# Design review: a minibinder against a RelE/ParE family toxin

The target was a type II toxin-antitoxin system RelE/ParE family toxin from Eubacteriales: MNVVVNDLAKQSLIDINYYNYQYSLRNAIETNRNILFRIHDLEDSPYIGRYIPEMSDKRFREIIYKSSRHSGYRIMYYISENTDTIYIFNILNSKQDFNRILKLHNYFNNYFNF

The starting binder had 73 residues: MDEDEDSSEFIKDSIPFLDFLLEIYIEYKDKDGSISEEKLYKEFKKFVDKNDGISVDFLEIQFKRFIKVLYKN

The site ran from target strand residues V3 and V5 across a helical surface spanning K10 to H40. Binder helix 1 lay along the strand and the target stretch from L25 to F37, while helix 3 met target I14, Y18, Y21, L25 and I29. All structures and changes in binding came from computation, not experiment. Each design was compared with the parent, the best design up to that point. Substitutions always refer to the binder.

## Helix 3 and the edge of the target strand

V69F enlarged a helix 3 valine that touched target Y21 and L25. Computed binding went up, and this design became the parent. The phenylalanine kept both contacts and added target Y18 and Q22, probably covering surface that valine was too short to reach.

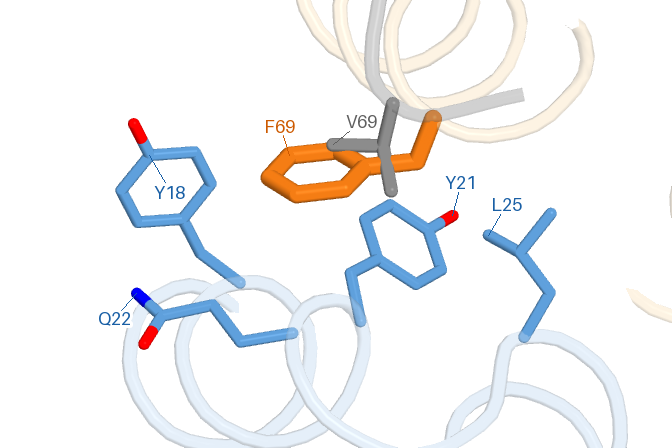
V69F beside target Y18, Y21, Q22 and L25, with the old side chain gray, the new one orange and target residues blue. Dashes in these pictures mark polar contacts in a single prediction; only those that persist from model to model count as bonds in the text.

Y25F+R65F+F69W changed the tyrosine against target L25 and R26, the arginine against target Y18, and the newly placed phenylalanine. The modelled interaction got weaker. Binder F25 kept its partners and F65 added target Y21, but W69 retained only target L25 and the binder shifted. The indole may have been too bulky for this patch.

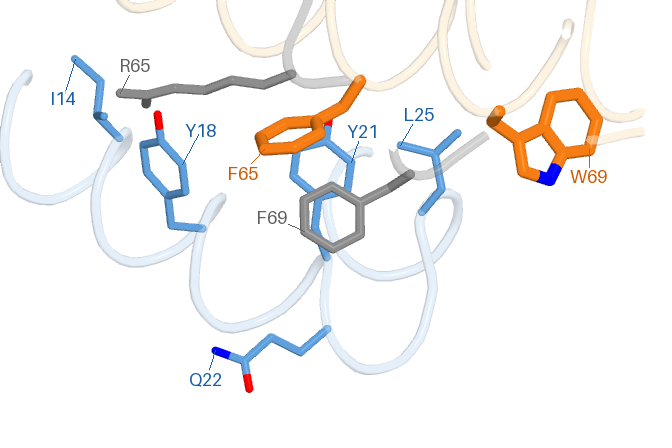
R65F+F69W with target I14, Y18, Y21, Q22 and L25.

D4E lengthened a helix 1 aspartate that formed a salt bridge with target K10. Computed binding was essentially unchanged, and the parent stayed. The glutamate traded the bridge for packing against target V4, while binder E3 came near the like-charged target D7.

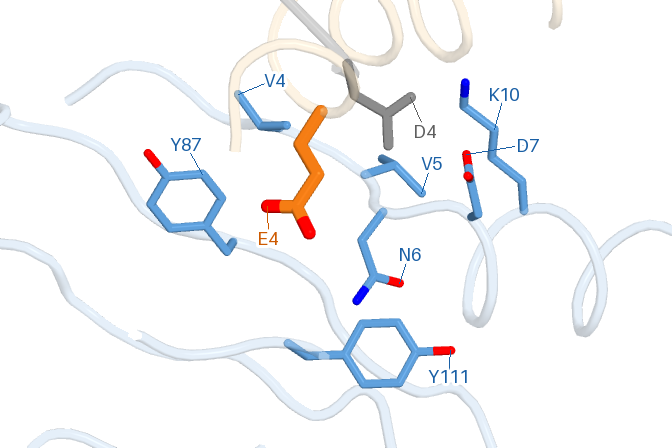
D4E with target V4, V5, N6, D7, K10, Y87 and Y111.

D4E+S8A+F69M repeated that substitution, trimmed a serine grazing target V3 and E43, and replaced the ring on target Y18, Y21, Q22 and L25. Computed binding went down. Methionine lost target Y18 and L25, a plausible cause given that D4E alone had been neutral.

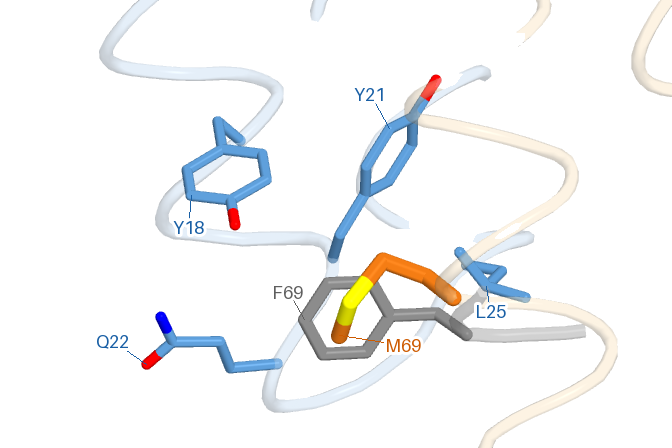
F69M with target Y18, Y21, Q22 and L25.

## The hydrophobic faces of helices 1 and 3

L21I+F66Y+F69I altered the leucine on target I29, the phenylalanine on target Y21, L25 and I29, and the neighbouring ring at 69. The modelled interaction became far weaker. The binder could not be placed reliably, so no contacts explained the loss.

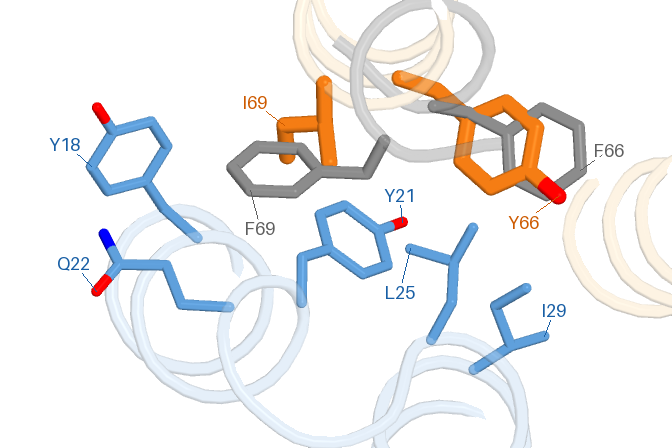
F66Y+F69I with target Y18, Y21, Q22, L25 and I29.

F10A+K29H+N73W replaced a ring lying against target V5, K10, L13 and L36, a lysine with no lasting contact, and an asparagine brushing target Y21 and L25. Computed binding fell steeply, and no dependable arrangement emerged. Alanine may have left a gap where the ring had been.

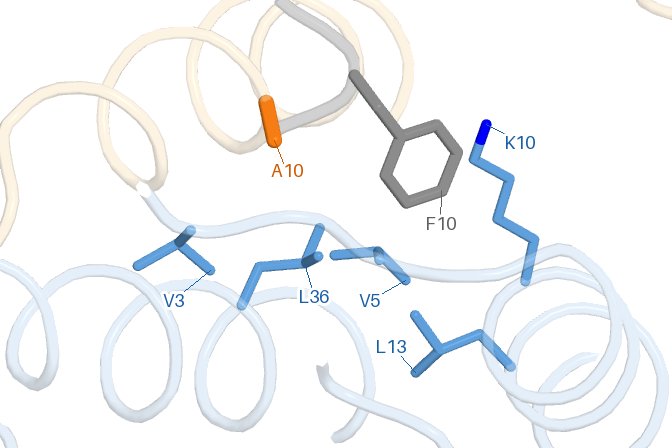
F10A laid onto the parent's pose, with target V3, V5, K10, L13 and L36.

I15F+F66L put a ring in place of the isoleucine on target L36 and F37, and removed the one on target Y21, L25 and I29. The result was a much weaker modelled interaction, with the binder's position uncertain. Both substitutions were hydrophobic, which suggested that shape mattered at one or both positions.

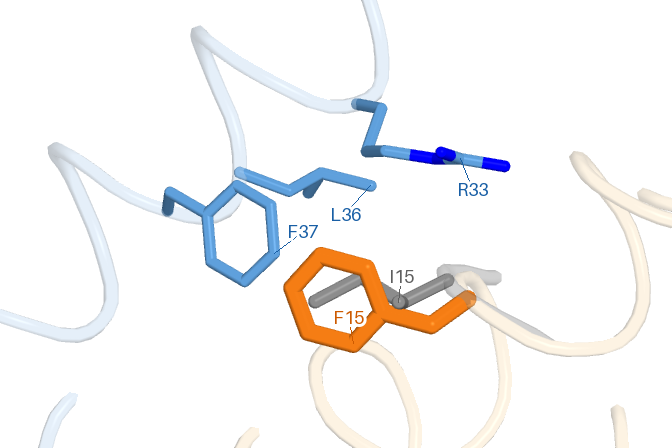
I15F with target R33, L36 and F37.

F10E+K68I+F69Y put a charge at the contact with target V5, K10, L13 and L36, replaced a lysine skimming target Y18, and added a hydroxyl to the ring on the target's Y18–L25 patch. Computed binding dropped sharply. The complex had no trustworthy geometry, although burying a carboxylate at position 10 would probably be costly.

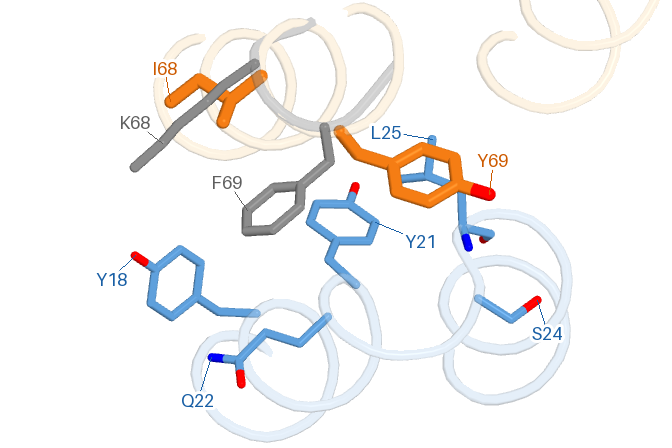
K68I+F69Y laid onto the parent's pose, with target Y18, Y21, Q22, S24 and L25.

## Helix 1, from target K10 to R33

S7D+P16K changed a serine that touched target V4 and V5 and hydrogen-bonded to the V5 backbone, along with a proline outside the interface. The modelled interaction got stronger, and both substitutions were carried forward. Binder D7 kept the hydrogen bond and gained a salt bridge to target K10 and a backbone-to-backbone bond with target V3. Binder K16 made no stable contact, but removing proline may have steadied the helix. Either could have been responsible.

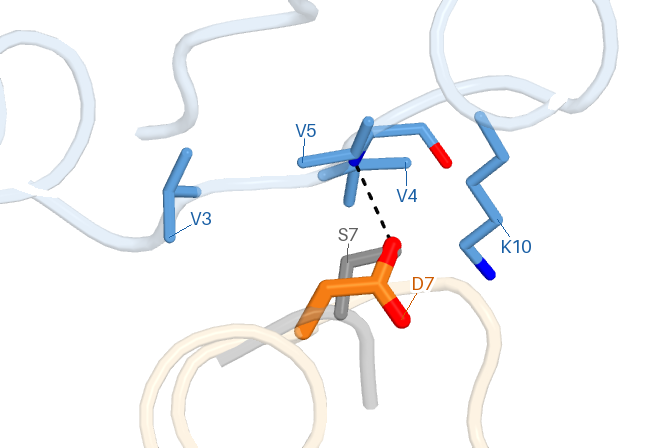
S7D with target V3, V4, V5 and K10.

S8R+L18S+V48L replaced a serine then hydrogen-bonded to target E43, a leucine on target I29, N32 and R33, and a noncontacting helix 2 valine. Computed binding declined. Binder R8 touched target N2, S18 hydrogen-bonded to target N32 but left I29, and binder D7 lost its bonds to the strand. Reduced packing and a looser hold on the strand may both have contributed.

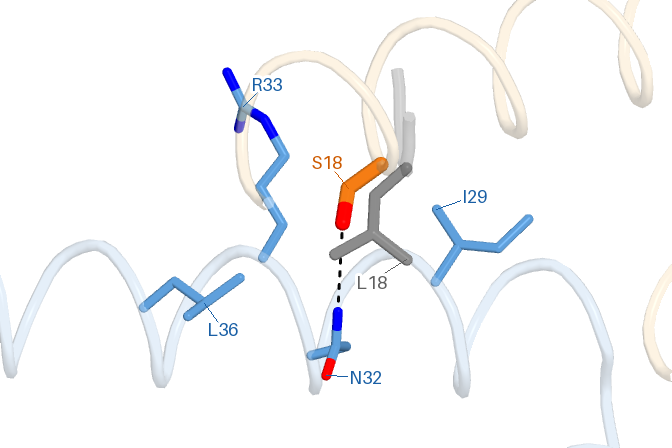
L18S with target I29, N32, R33 and L36.

D2N+L18M+R65N changed an aspartate with no regular partner, the same leucine, and the arginine on target Y18. Computed binding rose, making this the parent. Methionine kept the leucine's partners, binder N65 touched target Y18 and Y21, and binder S14, F58 and I61 gained target L36, K10 and I14, respectively. This wider packing may have outweighed the contacts lost by binder S8 and I11.

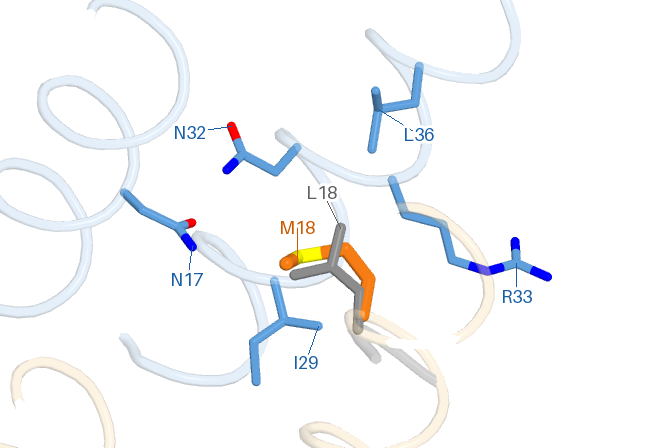
L18M with target N17, I29, N32, R33 and L36.

S8K+F10Y+I61A altered the serine near target V3 and E43, the ring on target V5 and K10, and the isoleucine on target I14. The modelled interaction weakened. Tyrosine kept the ring's partners, but alanine no longer reached target I14 and binder D7 lost its bond to target V5. The missing packing was one possible cause.

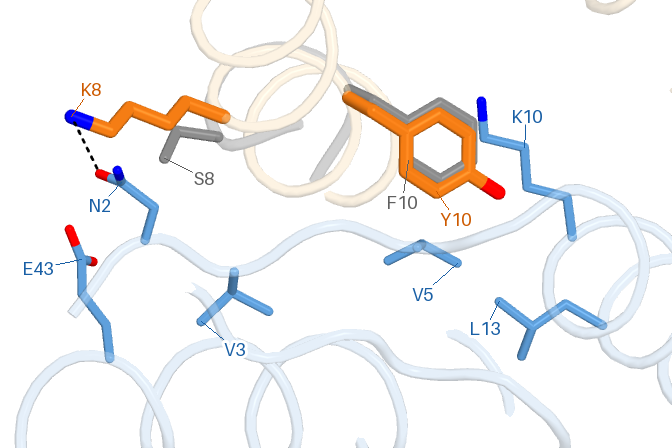
S8K+F10Y with target N2, V3, V5, K10, L13 and E43.

S8R+I11V+F58Y changed that serine again, shortened the isoleucine on target V3, V5, I39 and H40, and added a hydroxyl to the ring on target K10 and I14. Computed binding went up, and all three passed into the parent. Binder R8 had no lasting partner, V11 kept only target I39 and H40, and Y58 held its contacts. Binder D7 loosened from the strand, but F10 regained target L13 and Q62 hydrogen-bonded to target N17, perhaps reflecting a better seat on the helical surface.

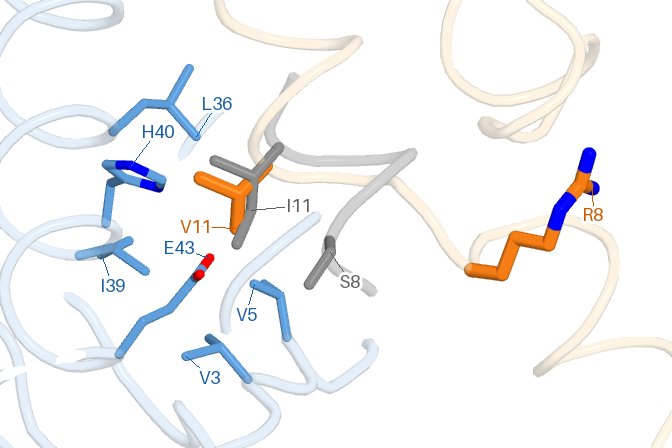
S8R+I11V with target V3, V5, L36, I39, H40 and E43.

## The surface around target L13, I29 and L36

F10I+S14A+Y58P replaced the ring on target V5, K10 and L13, the serine on target L36, and the tyrosine on target K10 and I14. The modelled interaction was far weaker, with no reliable placement. Proline could have distorted helix 3, in addition to the loss of both rings.

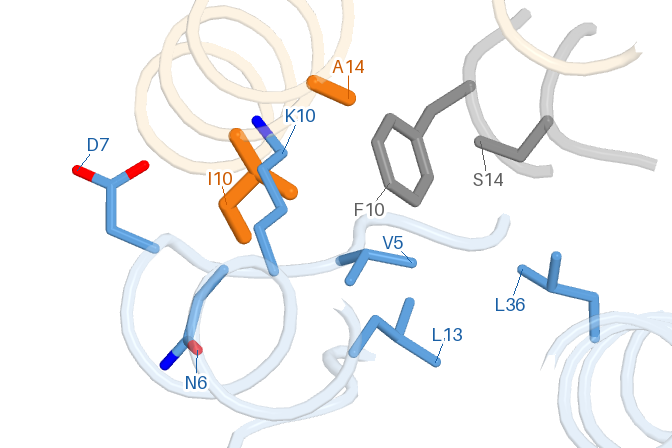
F10I+S14A laid onto the parent's pose, with target V5, N6, D7, K10, L13 and L36.

S14E+L22Q+F66Y brought more polar groups to the contacts with target L36, with R26, and with Y21, L25 and I29, respectively. Computed binding went down by a large margin. Binder E14 and Y66 kept their partners, and Q22 moved to target I29. The contacts explained little, though polar groups against hydrophobic side chains may have paid a penalty for shedding water.

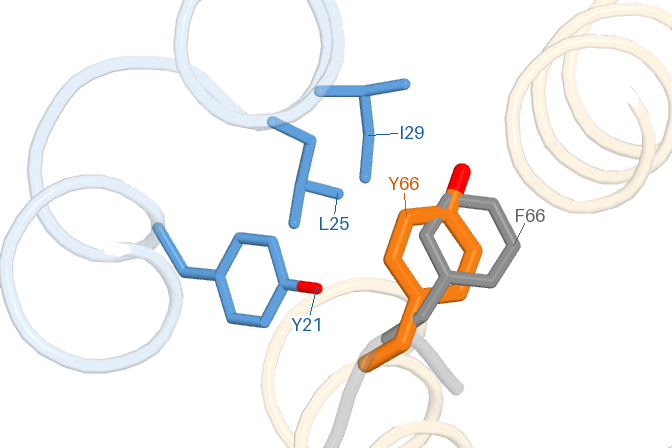
F66Y with target Y21, L25 and I29.

M18N+D19N+I26D changed the methionine on target I29, N32 and R33, the aspartate paired with target R33, and an isoleucine just reaching target R26. The modelled interaction held about level, and the parent was retained. Binder N18 lost target N32 and N19 hydrogen-bonded to target R33, while D26 formed a salt bridge with target R26. That bridge and extra packing by binder L22 may have offset the losses.

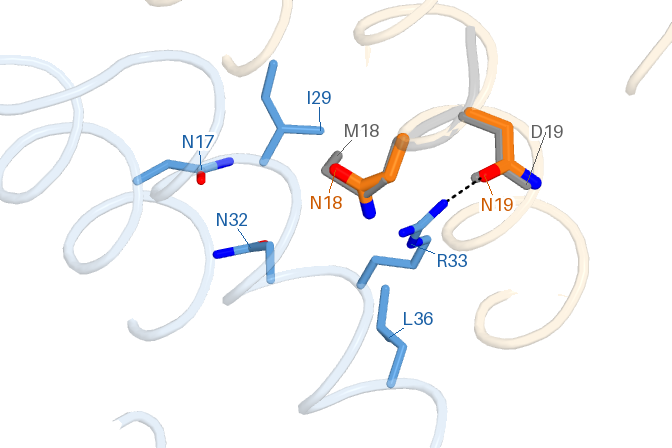
M18N+D19N with target N17, I29, N32, R33 and L36.

F10I+L70H replaced the ring on target V5, K10 and L13 and the leucine on target L25. A large fall in computed binding followed. Isoleucine missed target L13 and histidine only grazed target L25, so hydrophobic packing probably suffered at both ends of the interface.

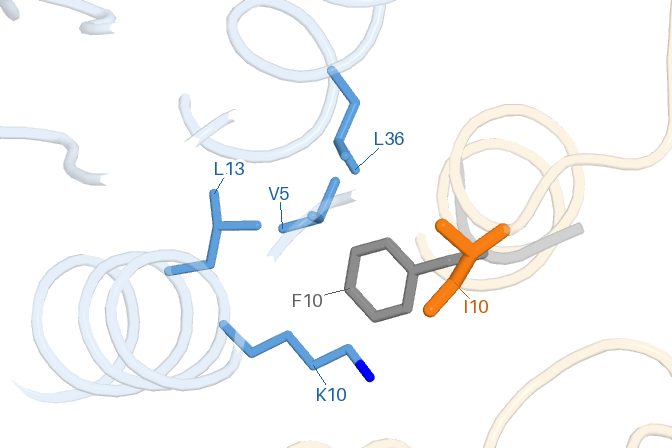
F10I with target V5, K10, L13 and L36.

M18L+F66M+F69N restored leucine against target I29, N32 and R33 and removed the rings that together covered target Y18, Y21, Q22, L25 and I29. The modelled interaction got much weaker. Leucine kept the same partners, but M66 lost target I29, N69 held only target Y21, and K68 lost a hydrogen bond to target Y18. A new bond from N69 to the target Y21 backbone apparently could not replace the aromatic packing.

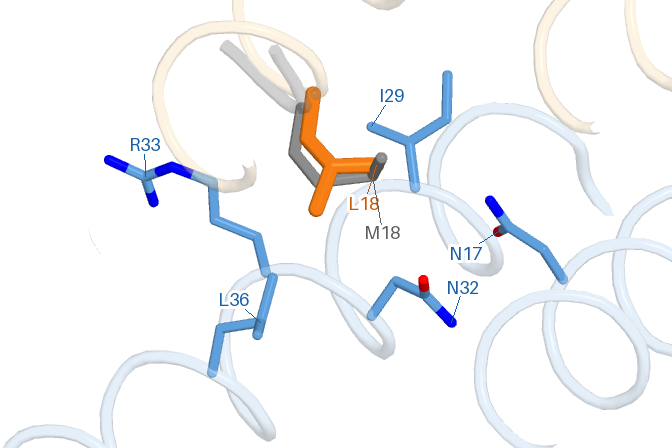
M18L with target N17, I29, N32, R33 and L36.

## The whole interface

The best design carried D2N+S7D+S8R+I11V+P16K+L18M+F58Y+R65N+V69F, and its computed binding was far stronger than at the start: MNEDEDDREFVKDSIKFMDFLLEIYIEYKDKDGSISEEKLYKEFKKFVDKNDGISVDYLEIQFKNFIKFLYKN

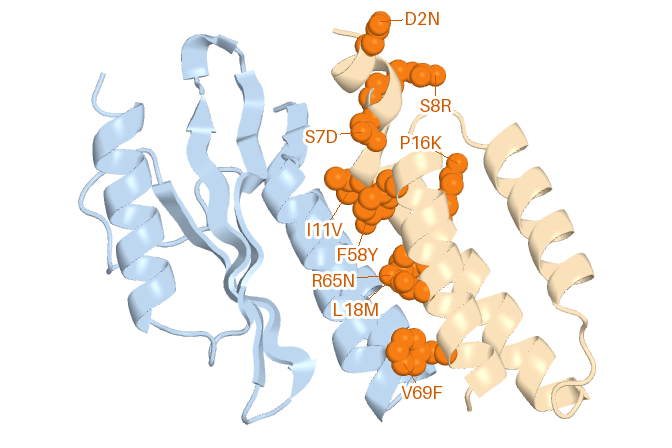
The final complex, with the target pale blue, the binder pale orange and side chains that differ from the start as orange spheres.

The predictions favored phenylalanine at binder position 10 against target V5, K10 and L13, at 66 against target Y21, L25 and I29, and at 69 against target Y18, Y21, Q22 and L25. Every design that replaced one of these rings lost computed binding, though always alongside other substitutions. Only the gain from V69F was isolated.

Around those rings, the favored binder kept aliphatic side chains at 11, 15, 21, 22, 61 and 70, and an aromatic one at 58. Its polar contacts paired D7 with target K10, D19 with target R33, Q62 with target N17 and K68 with target Y18. Methionine suited position 18, although asparagines at 18 and 19 were tolerated together with I26D. The predictions argued against resizing the three phenylalanines or making them polar, trimming position 61, placing proline in helix 3, and adding charge or polarity against target L25 and L36.